The target is the protein with UniProt accession C7PEQ0.

Target sequence: MHNKIYNSFIDRKAKGIKSFAVLIDPDKVNPADIADLAAKCTAAKVDYIFLGGSLVITNHLDECVQQFKTLCDIPVVLFPGSPSQVSRYADALLYLSVISGRNPELLIGQHVLSAPAVKKSGLEVISTGYVLIDGGAPTTVSYISNTTPIPSDKDDIAMCTAMAGEMLGMKVVFMDAGSGARKPITESMISRVASQVSAPIIVGGGIRDAEKAYLNCKAGADIIVVGNAIEKETSLIKEMADAVHAAAPVLK

Starting antibody Fv, numbered sequentially along each chain: VH: EVQLVQSGAEVKKPGASVKVSCKASGYTFTSYAIHWVRQAPGQGLEWIGLINPSGGSTTYRRKFQGRVTMTADTSTSTVYMELSSLRSEDTAVYYCARDWDSSGYFDYWGQGTLVTVSS VL: DVQVTQSPSSLSASVGDRVTITCRSSQSLLHSDGKTYLSWYLHKPGKAPQLLIYEVSNRFSGVPDRFSGSGSGTDFTLTISSLQPEDFATYYCQQYSDLPLTFGQGTKVEIK

In silico complex, binder last:
Amino acid sequence: MHNKIYNSFIDRKAKGIKSFAVLIDPDKVNPADIADLAAKCTAAKVDYIFLGGSLVITNHLDECVQQFKTLCDIPVVLFPGSPSQVSRYADALLYLSVISGRNPELLIGQHVLSAPAVKKSGLEVISTGYVLIDGGAPTTVSYISNTTPIPSDKDDIAMCTAMAGEMLGMKVVFMDAGSGARKPITESMISRVASQVSAPIIVGGGIRDAEKAYLNCKAGADIIVVGNAIEKETSLIKEMADAVHAAAPVLK
Amino acid sequence: EVQLVQSGAEVKKPGASVKVSCKASGYTFTSYAIHWVRQAPGQGLEWIGLINPSGGSTTYRRKFQGRVTMTADTSTSTVYMELSSLRSEDTAVYYCARDWDSSGYFDYWGQGTLVTVSS
Amino acid sequence: DVQVTQSPSSLSASVGDRVTITCRSSQSLLHSDGKTYLSWYLHKPGKAPQLLIYEVSNRFSGVPDRFSGSGSGTDFTLTISSLQPEDFATYYCQQYSDLPLTFGQGTKVEIK
Repeated sequence: MHNKIYNSFIDRKAKGIKSFAVLIDPDKVNPADIADLAAKCTAAKVDYIFLGGSLVITNHLDECVQQFKTLCDIPVVLFPGSPSQVSRYADALLYLSVISGRNPELLIGQHVLSAPAVKKSGLEVISTGYVLIDGGAPTTVSYISNTTPIPSDKDDIAMCTAMAGEMLGMKVVFMDAGSGARKPITESMISRVASQVSAPIIVGGGIRDAEKAYLNCKAGADIIVVGNAIEKETSLIKEMADAVHAAAPVLK
Repeated sequence: EVQLVQSGAEVKKPGASVKVSCKASGYTFTSYAIHWVRQAPGQGLEWIGLINPSGGSTTYRRKFQGRVTMTADTSTSTVYMELSSLRSEDTAVYYCARDWDSSGYFDYWGQGTLVTVSS
Repeated sequence: DVQVTQSPSSLSASVGDRVTITCRSSQSLLHSDGKTYLSWYLHKPGKAPQLLIYEVSNRFSGVPDRFSGSGSGTDFTLTISSLQPEDFATYYCQQYSDLPLTFGQGTKVEIK
């Protein structure tokens, strides 16, 4: 199955249809709660389940993928903290390069070491330019990546970073304030980036309510991903999914 | 020699539970997942789920979620499958099977356990 | 769920006959690693199923040469080149490309 998940990103973007993804950290989720979480995501018509965390034990990720795949029909997309975190039962892998940083290890270094295993996994691999934005506090990803986030008010730096990533062959741009961010990425920055790239844009980090999810979609985000807020209160899944799906395309 | 030896046949009333055992020998028990597959009379094979004995994690097919519980006892190299709220359509032969190298196909199977559910 | 469908549901054959059973999946079982995740089993009443073929065409240890598998994508075939008395059984294909794991409905090979 080549490019099934990537094609869904671009087909939905072309139609102006916004997508909602729920991010699950396999190290934090209680295994006993996965069935209920899958049911809530299904009922809310969540478009993707992103599975990932910072430093995870590979076998625990694989078990979590298998559980979600048997519990619902929602595509499971790996969002790993390290390129070596794979499961062949997932539907796709976001192969993240931290293009906002100057750490060569996260730009390409870890990818060199993981490429044989990623190829052997049989997964759909989606080249993803990961753009870390300052979320008002140090995050797990900013510490682990040893990289300085783009300042939250530097829209042109974020834009140029995303443009360069797309020109270098990135298929998707992922703008992230990081798990546990105090503030989400501004609508101004999203709009500036969206004006200059044609690639699907994923936005995450610090999104705590349905209104912000909706406004991010209106600013040009194609996929909204939420983890922390839902981890704390799963009842938000329906509310946020409804808001994202209600974001209509701009008609001329 | 890899062997999976299952417990004997069971007859149960609707609404009851059944617990089937599968004792493994001839290999490192914690290195391979054990799956459960059943066959109702006149029907094909149906996958129920799996257990990883090393950590006890389980994955169940959606139709069995909430009615099936799988456990493993590493001290006796035995896995158990318990199916609750039995119905007549649960009448079947239940097999345990070893997953070759986490591949998803089954190289060795138990002999099967007939569970009959009748009023 | 990935559905796999076998054809025929049953067949009658004599010892020495060439037998062909087909299996069709609702989606491709080929992955980008070049592997295709389909297996075949033999099952006799009162006995455990026995693995015959994995990854489309690889015979499991101890399986006679008369059993062969072929196919790609969504279409697969099990062939028994010269049927033996012990081969009268029900045959199942199984996909393990995606969860849940699913089996074909079975093909019963009966003595003519």

All structures and binding effects here are computed predictions rather than laboratory measurements.

## Mutant 1

Problem: Would light-chain D33→S/P100→R count as an affinity-maturing change?

Solution: No, it erodes predicted affinity. Neither the starting design nor the mutant is placed reliably on the target, so contacts cannot explain why. The starting design remains the parent, the best design so far.

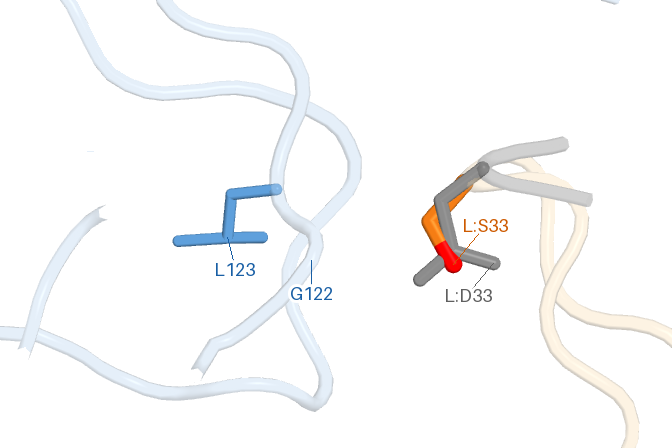
Light-chain D33→S near target G122 and L123, with the old binder laid onto the new pose, the old side chain gray, the new one orange and target residues blue. The close-ups each come from a single predicted structure, whose polar contacts are dashed; the description keeps to bonds found in a majority of the models.

## Mutant 2

Problem: If you try heavy-chain A33→Y/light-chain D33→E, what outcome for binding do you anticipate?

Solution: A predicted improvement, and a credible pose appears. Heavy-chain Y33 grazes target D62, E63 and Q66. Light-chain E33 rests against target K119 and K120 and hydrogen-bonds to the latter's backbone. A longer acidic side chain plausibly suits these lysines, but neither mutation can be credited alone. This mutant becomes the parent.

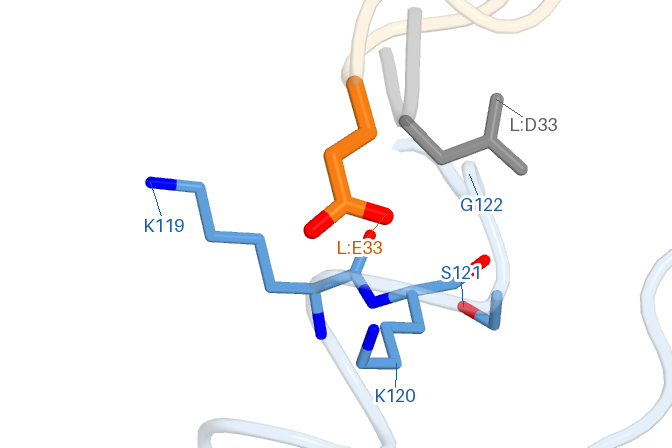
Light-chain D33→E beside target K119, K120, S121 and G122.

## Mutant 3

Problem: True or false: light-chain H31→E/D98→S and the parent bind about equally?

Solution: True, as modelled. Light-chain residue 31 still lies against target G122, while light-chain residue 98 trades its salt bridge with target K69 for a faint contact with target Y89. Heavy-chain Y33 gains a hydrogen bond to target D62, and light-chain S32 loses one to target G122. Gains and losses may cancel, and the parent stays.

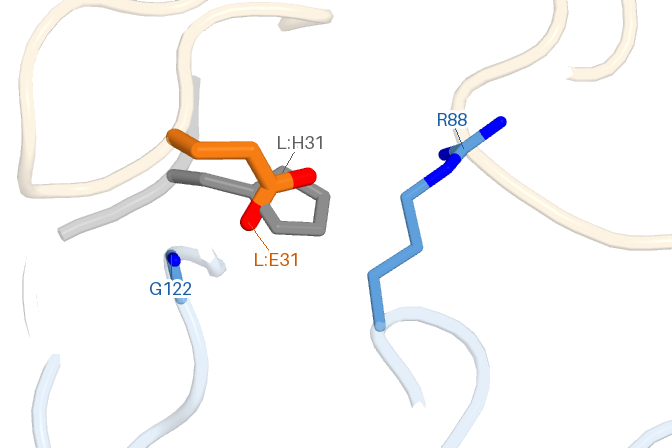
Light-chain H31→E with target R88 and G122.

## Mutant 4

Problem: Does light-chain D98→W hold the target more tightly?

Solution: Seemingly not; its predicted grip loosens greatly. The aspartate forms a salt bridge with target K69, whereas the mutant has no reliable pose. Since serine is tolerated here in mutant 3, tryptophan's bulk is a likelier cause than the lost charge.

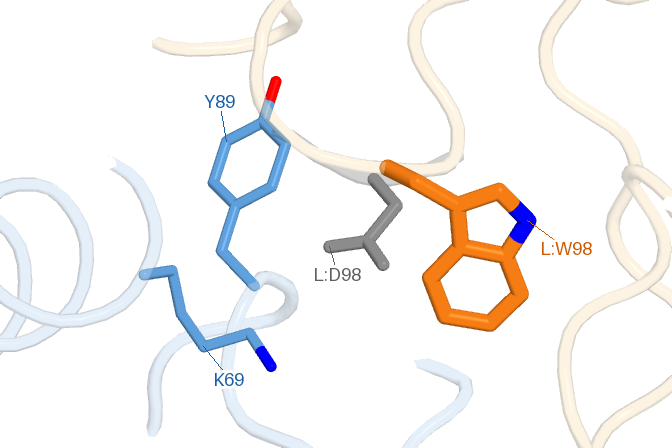
Light-chain D98→W with target K69 and Y89.

## Mutant 5

Problem: Would heavy-chain Y33→A/light-chain L99→F mature affinity?

Solution: No, computed affinity falls sharply, and the pose becomes uncertain. Alanine removes the ring that skims target D62, E63 and Q66. Phenylalanine may fit poorly where leucine nestles against target Q66, K69, T70 and Y89. Either mutation could be responsible.

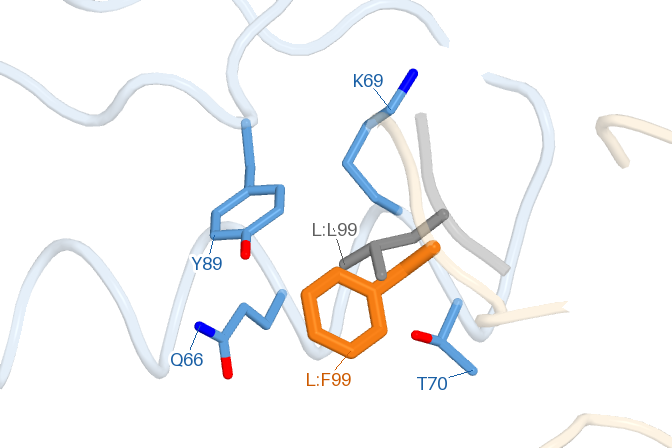
Light-chain L99→F among target Q66, K69, T70 and Y89.

## Mutant 6

Problem: What do you expect for binding from heavy-chain Y33→A/T59→R?

Solution: A large predicted decline, with no dependable pose. Heavy-chain T59 sits against Q66, Q67 and T70 on a target helix, where arginine may be too long. Mutants 5 and 6 both lose heavy-chain Y33, suggesting that the tyrosine matters, though neither isolates it.

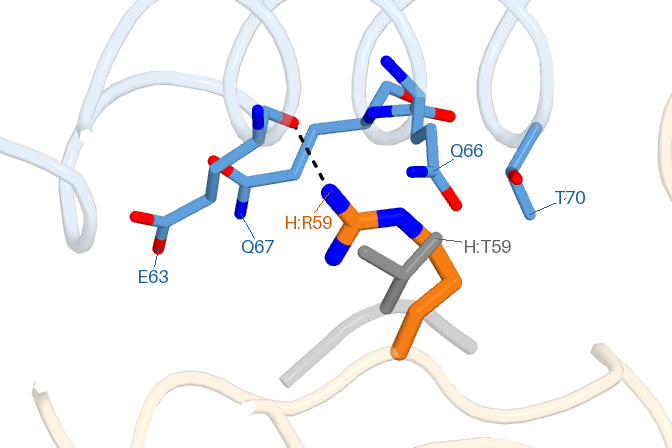
Heavy-chain T59→R with target E63, Q66, Q67 and T70.

## Mutant 7

Problem: Heavy-chain L50→T/S57→N binds about as well as the parent. True or false?

Solution: False; it is predicted to bind better. Heavy-chain T50, like the leucine, only brushes target Q66, and heavy-chain N57 leans on target E63 in place of serine's hydrogen bond. New hydrogen bonds join heavy-chain Y33 to target D62 and light-chain Y37 to the backbone of target S121, so the benefit may be indirect. Both mutations pass into the new parent.

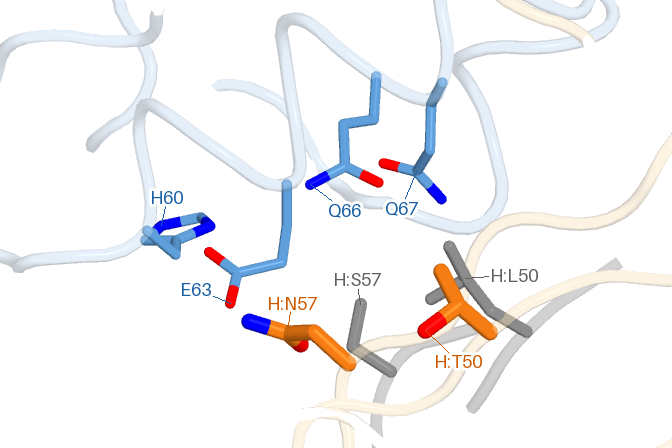
Heavy-chain L50→T/S57→N with target H60, E63, Q66 and Q67.

## Mutant 8

Problem: Does light-chain S97→D tighten the hold on the target?

Solution: Seemingly not; the modelled grip stays similar. Serine lies just within reach of target R88, and aspartate only skims target R88 and Y89, forming no salt bridge. Elsewhere, the heavy chain gains hydrogen bonding to target E63 and C72 but loses it at D62. The parent stays.

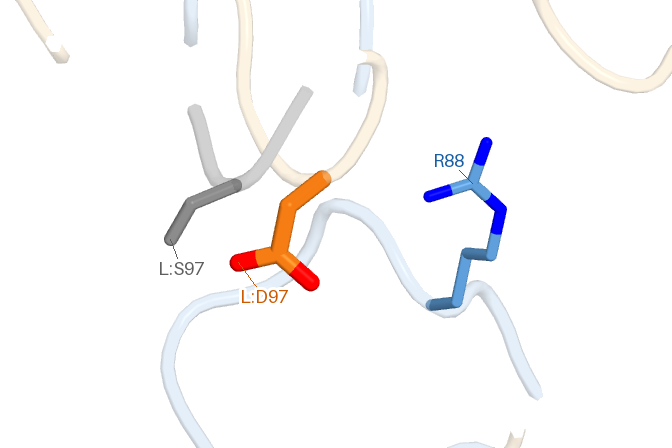
Light-chain S97→D beside target R88.

## Mutant 9

Problem: Is light-chain S97→N an affinity-maturing change?

Solution: No, it severely erodes predicted affinity. Serine's contact with target R88 is marginal, yet the mutant cannot be placed with confidence. The similarly sized aspartate is tolerated, so neither bulk nor the contacts explain this result.

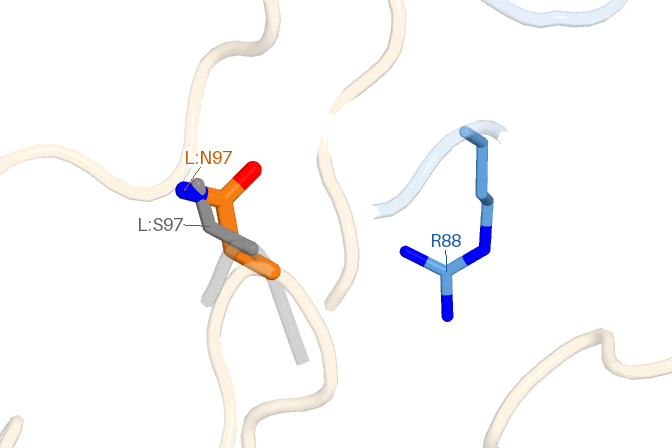
Light-chain S97→N beside target R88.

## Mutant 10

Problem: If you try light-chain S28→F, what happens to binding?

Solution: A predicted decline. Both side chains merely graze target M1, so the ring adds little packing. Despite gains at target E63 and C72, heavy-chain Y33 loses its hydrogen bond to target D62, and heavy-chain S102 loses those to target D62 and Q66. These distant losses may account for the drop.

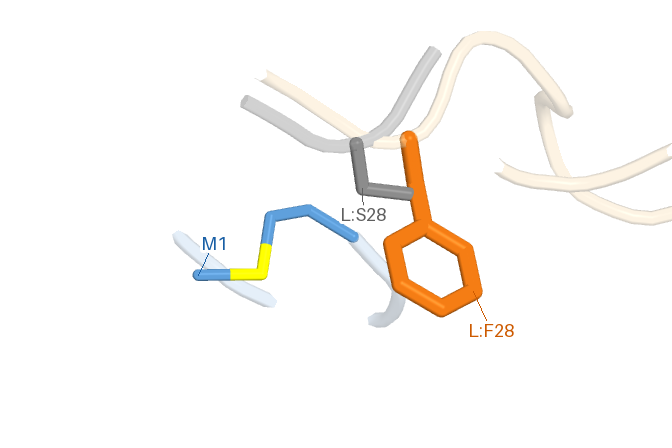
Light-chain S28→F near target M1.

## Mutant 11

Problem: True or false: heavy-chain N52→K and the parent bind about equally?

Solution: False; the mutant's computed binding is better. Asparagine hydrogen-bonds to target E63, whereas lysine hardly reaches it, but heavy-chain Y33 gains a hydrogen bond to target Q66. That bond, or a positive charge near this acidic stretch, may outweigh the loss. This mutant becomes the parent.

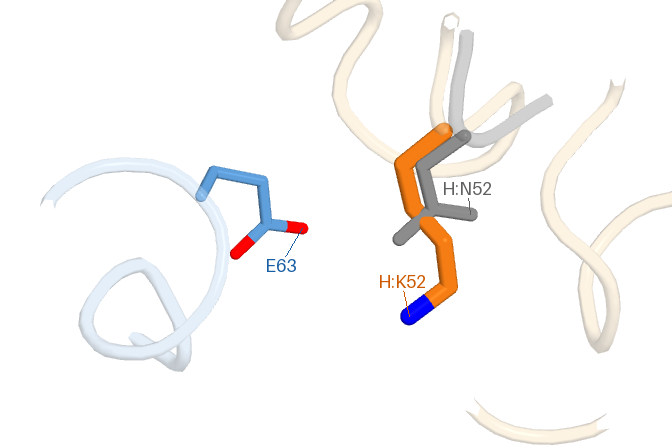
Heavy-chain N52→K near target E63.

## Mutant 12

Problem: Does heavy-chain S102→Q hold on to the target more tightly?

Solution: Seemingly not; its predicted grip loosens. Glutamine keeps serine's hydrogen bond to target D62 and the backbone bond to target R88, but loses the bond to target Q66. Heavy-chain Y33 and T58 also lose hydrogen bonds to the target helix, suggesting that the longer side chain disturbs a close fit.

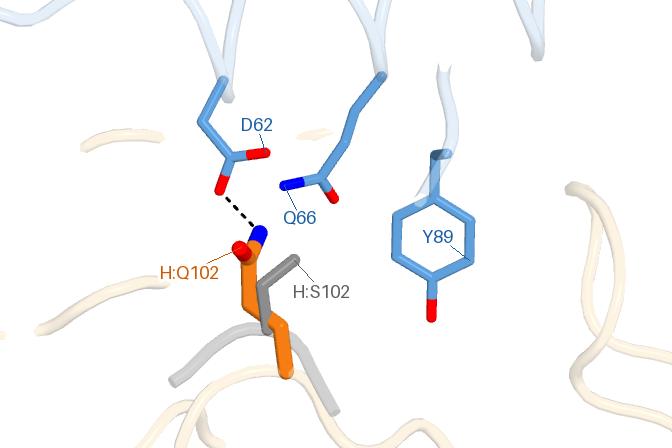
Heavy-chain S102→Q with target D62, Q66 and Y89.

## Mutant 13

Problem: Would heavy-chain S103→Y be considered affinity-maturing?

Solution: No, modelled affinity falls. Either residue hydrogen-bonds to target R88 through its own backbone, and the mutant adds contacts elsewhere with target H2, T70 and G122. The contacts do not explain the decline.

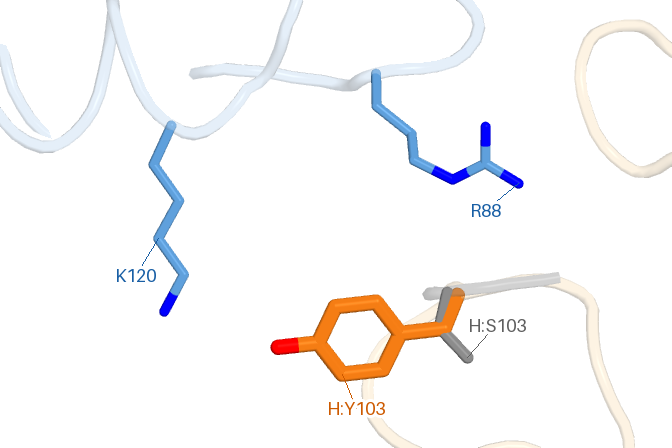
Heavy-chain S103→Y with target R88 and K120.

## Mutant 14

Problem: What binding outcome do you anticipate from heavy-chain Y33→R/S102→N?

Solution: A predicted decline. Heavy-chain R33 forms salt bridges with target D62 and E63, replacing tyrosine's hydrogen bonds to target D62 and Q66. Heavy-chain N102 keeps the bond to target D62 but loses those to target Q66 and R88. Charge pairing apparently fails to repay these losses, though the mutations' effects cannot be separated. The parent stays.

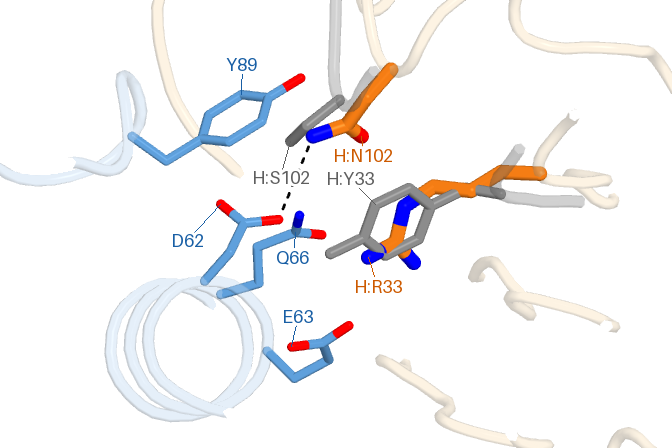
Heavy-chain Y33→R/S102→N with target D62, E63, Q66 and Y89.

## What the predictions favor

Mutant 11 is the best overall, carrying heavy-chain A33→Y/L50→T/N52→K/S57→N and light-chain D33→E. It is predicted to bind far better than the start, with moderate confidence in the modelled interface.

Final sequence: VH: EVQLVQSGAEVKKPGASVKVSCKASGYTFTSYYIHWVRQAPGQGLEWIGTIKPSGGNTTYRRKFQGRVTMTADTSTSTVYMELSSLRSEDTAVYYCARDWDSSGYFDYWGQGTLVTVSS VL: DVQVTQSPSSLSASVGDRVTITCRSSQSLLHSEGKTYLSWYLHKPGKAPQLLIYEVSNRFSGVPDRFSGSGSGTDFTLTISSLQPEDFATYYCQQYSDLPLTFGQGTKVEIK

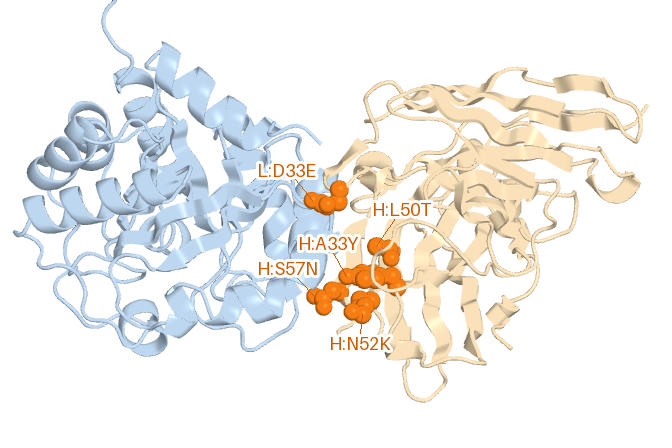
The final complex, with the target pale blue, the binder pale orange and side chains that differ from the start as orange spheres.

Along the target helix spanning H60 to L71, the predictions favor hydrogen bonding and close packing. Tyrosine at heavy-chain 33 and a small serine at heavy-chain 102 each bond to target D62 and Q66, while heavy-chain T59 and light-chain L99 supply modestly sized packing surfaces. Lysine is favored at heavy-chain 52, as is the polar pair of heavy-chain T50 and N57.

Target lysines are met by acidic side chains: light-chain E33 pairs with target K119, and light-chain D98 with target K69, although the latter bridge appears dispensable. Target R88 is held by backbone groups of heavy-chain S102 and S103 and light-chain Y96, while light-chain S32 and Y37 bond to the target backbone from S121 to L123.

The predictions disfavor the large aromatics tried at light-chain 28 and 98 and heavy-chain 103, asparagine at light-chain 97, and lengthening heavy-chain S102. Every mutant that replaces heavy-chain Y33 also fares worse, always alongside another mutation, so the favored course is to keep that tyrosine and the hydrogen bonds around target Q66.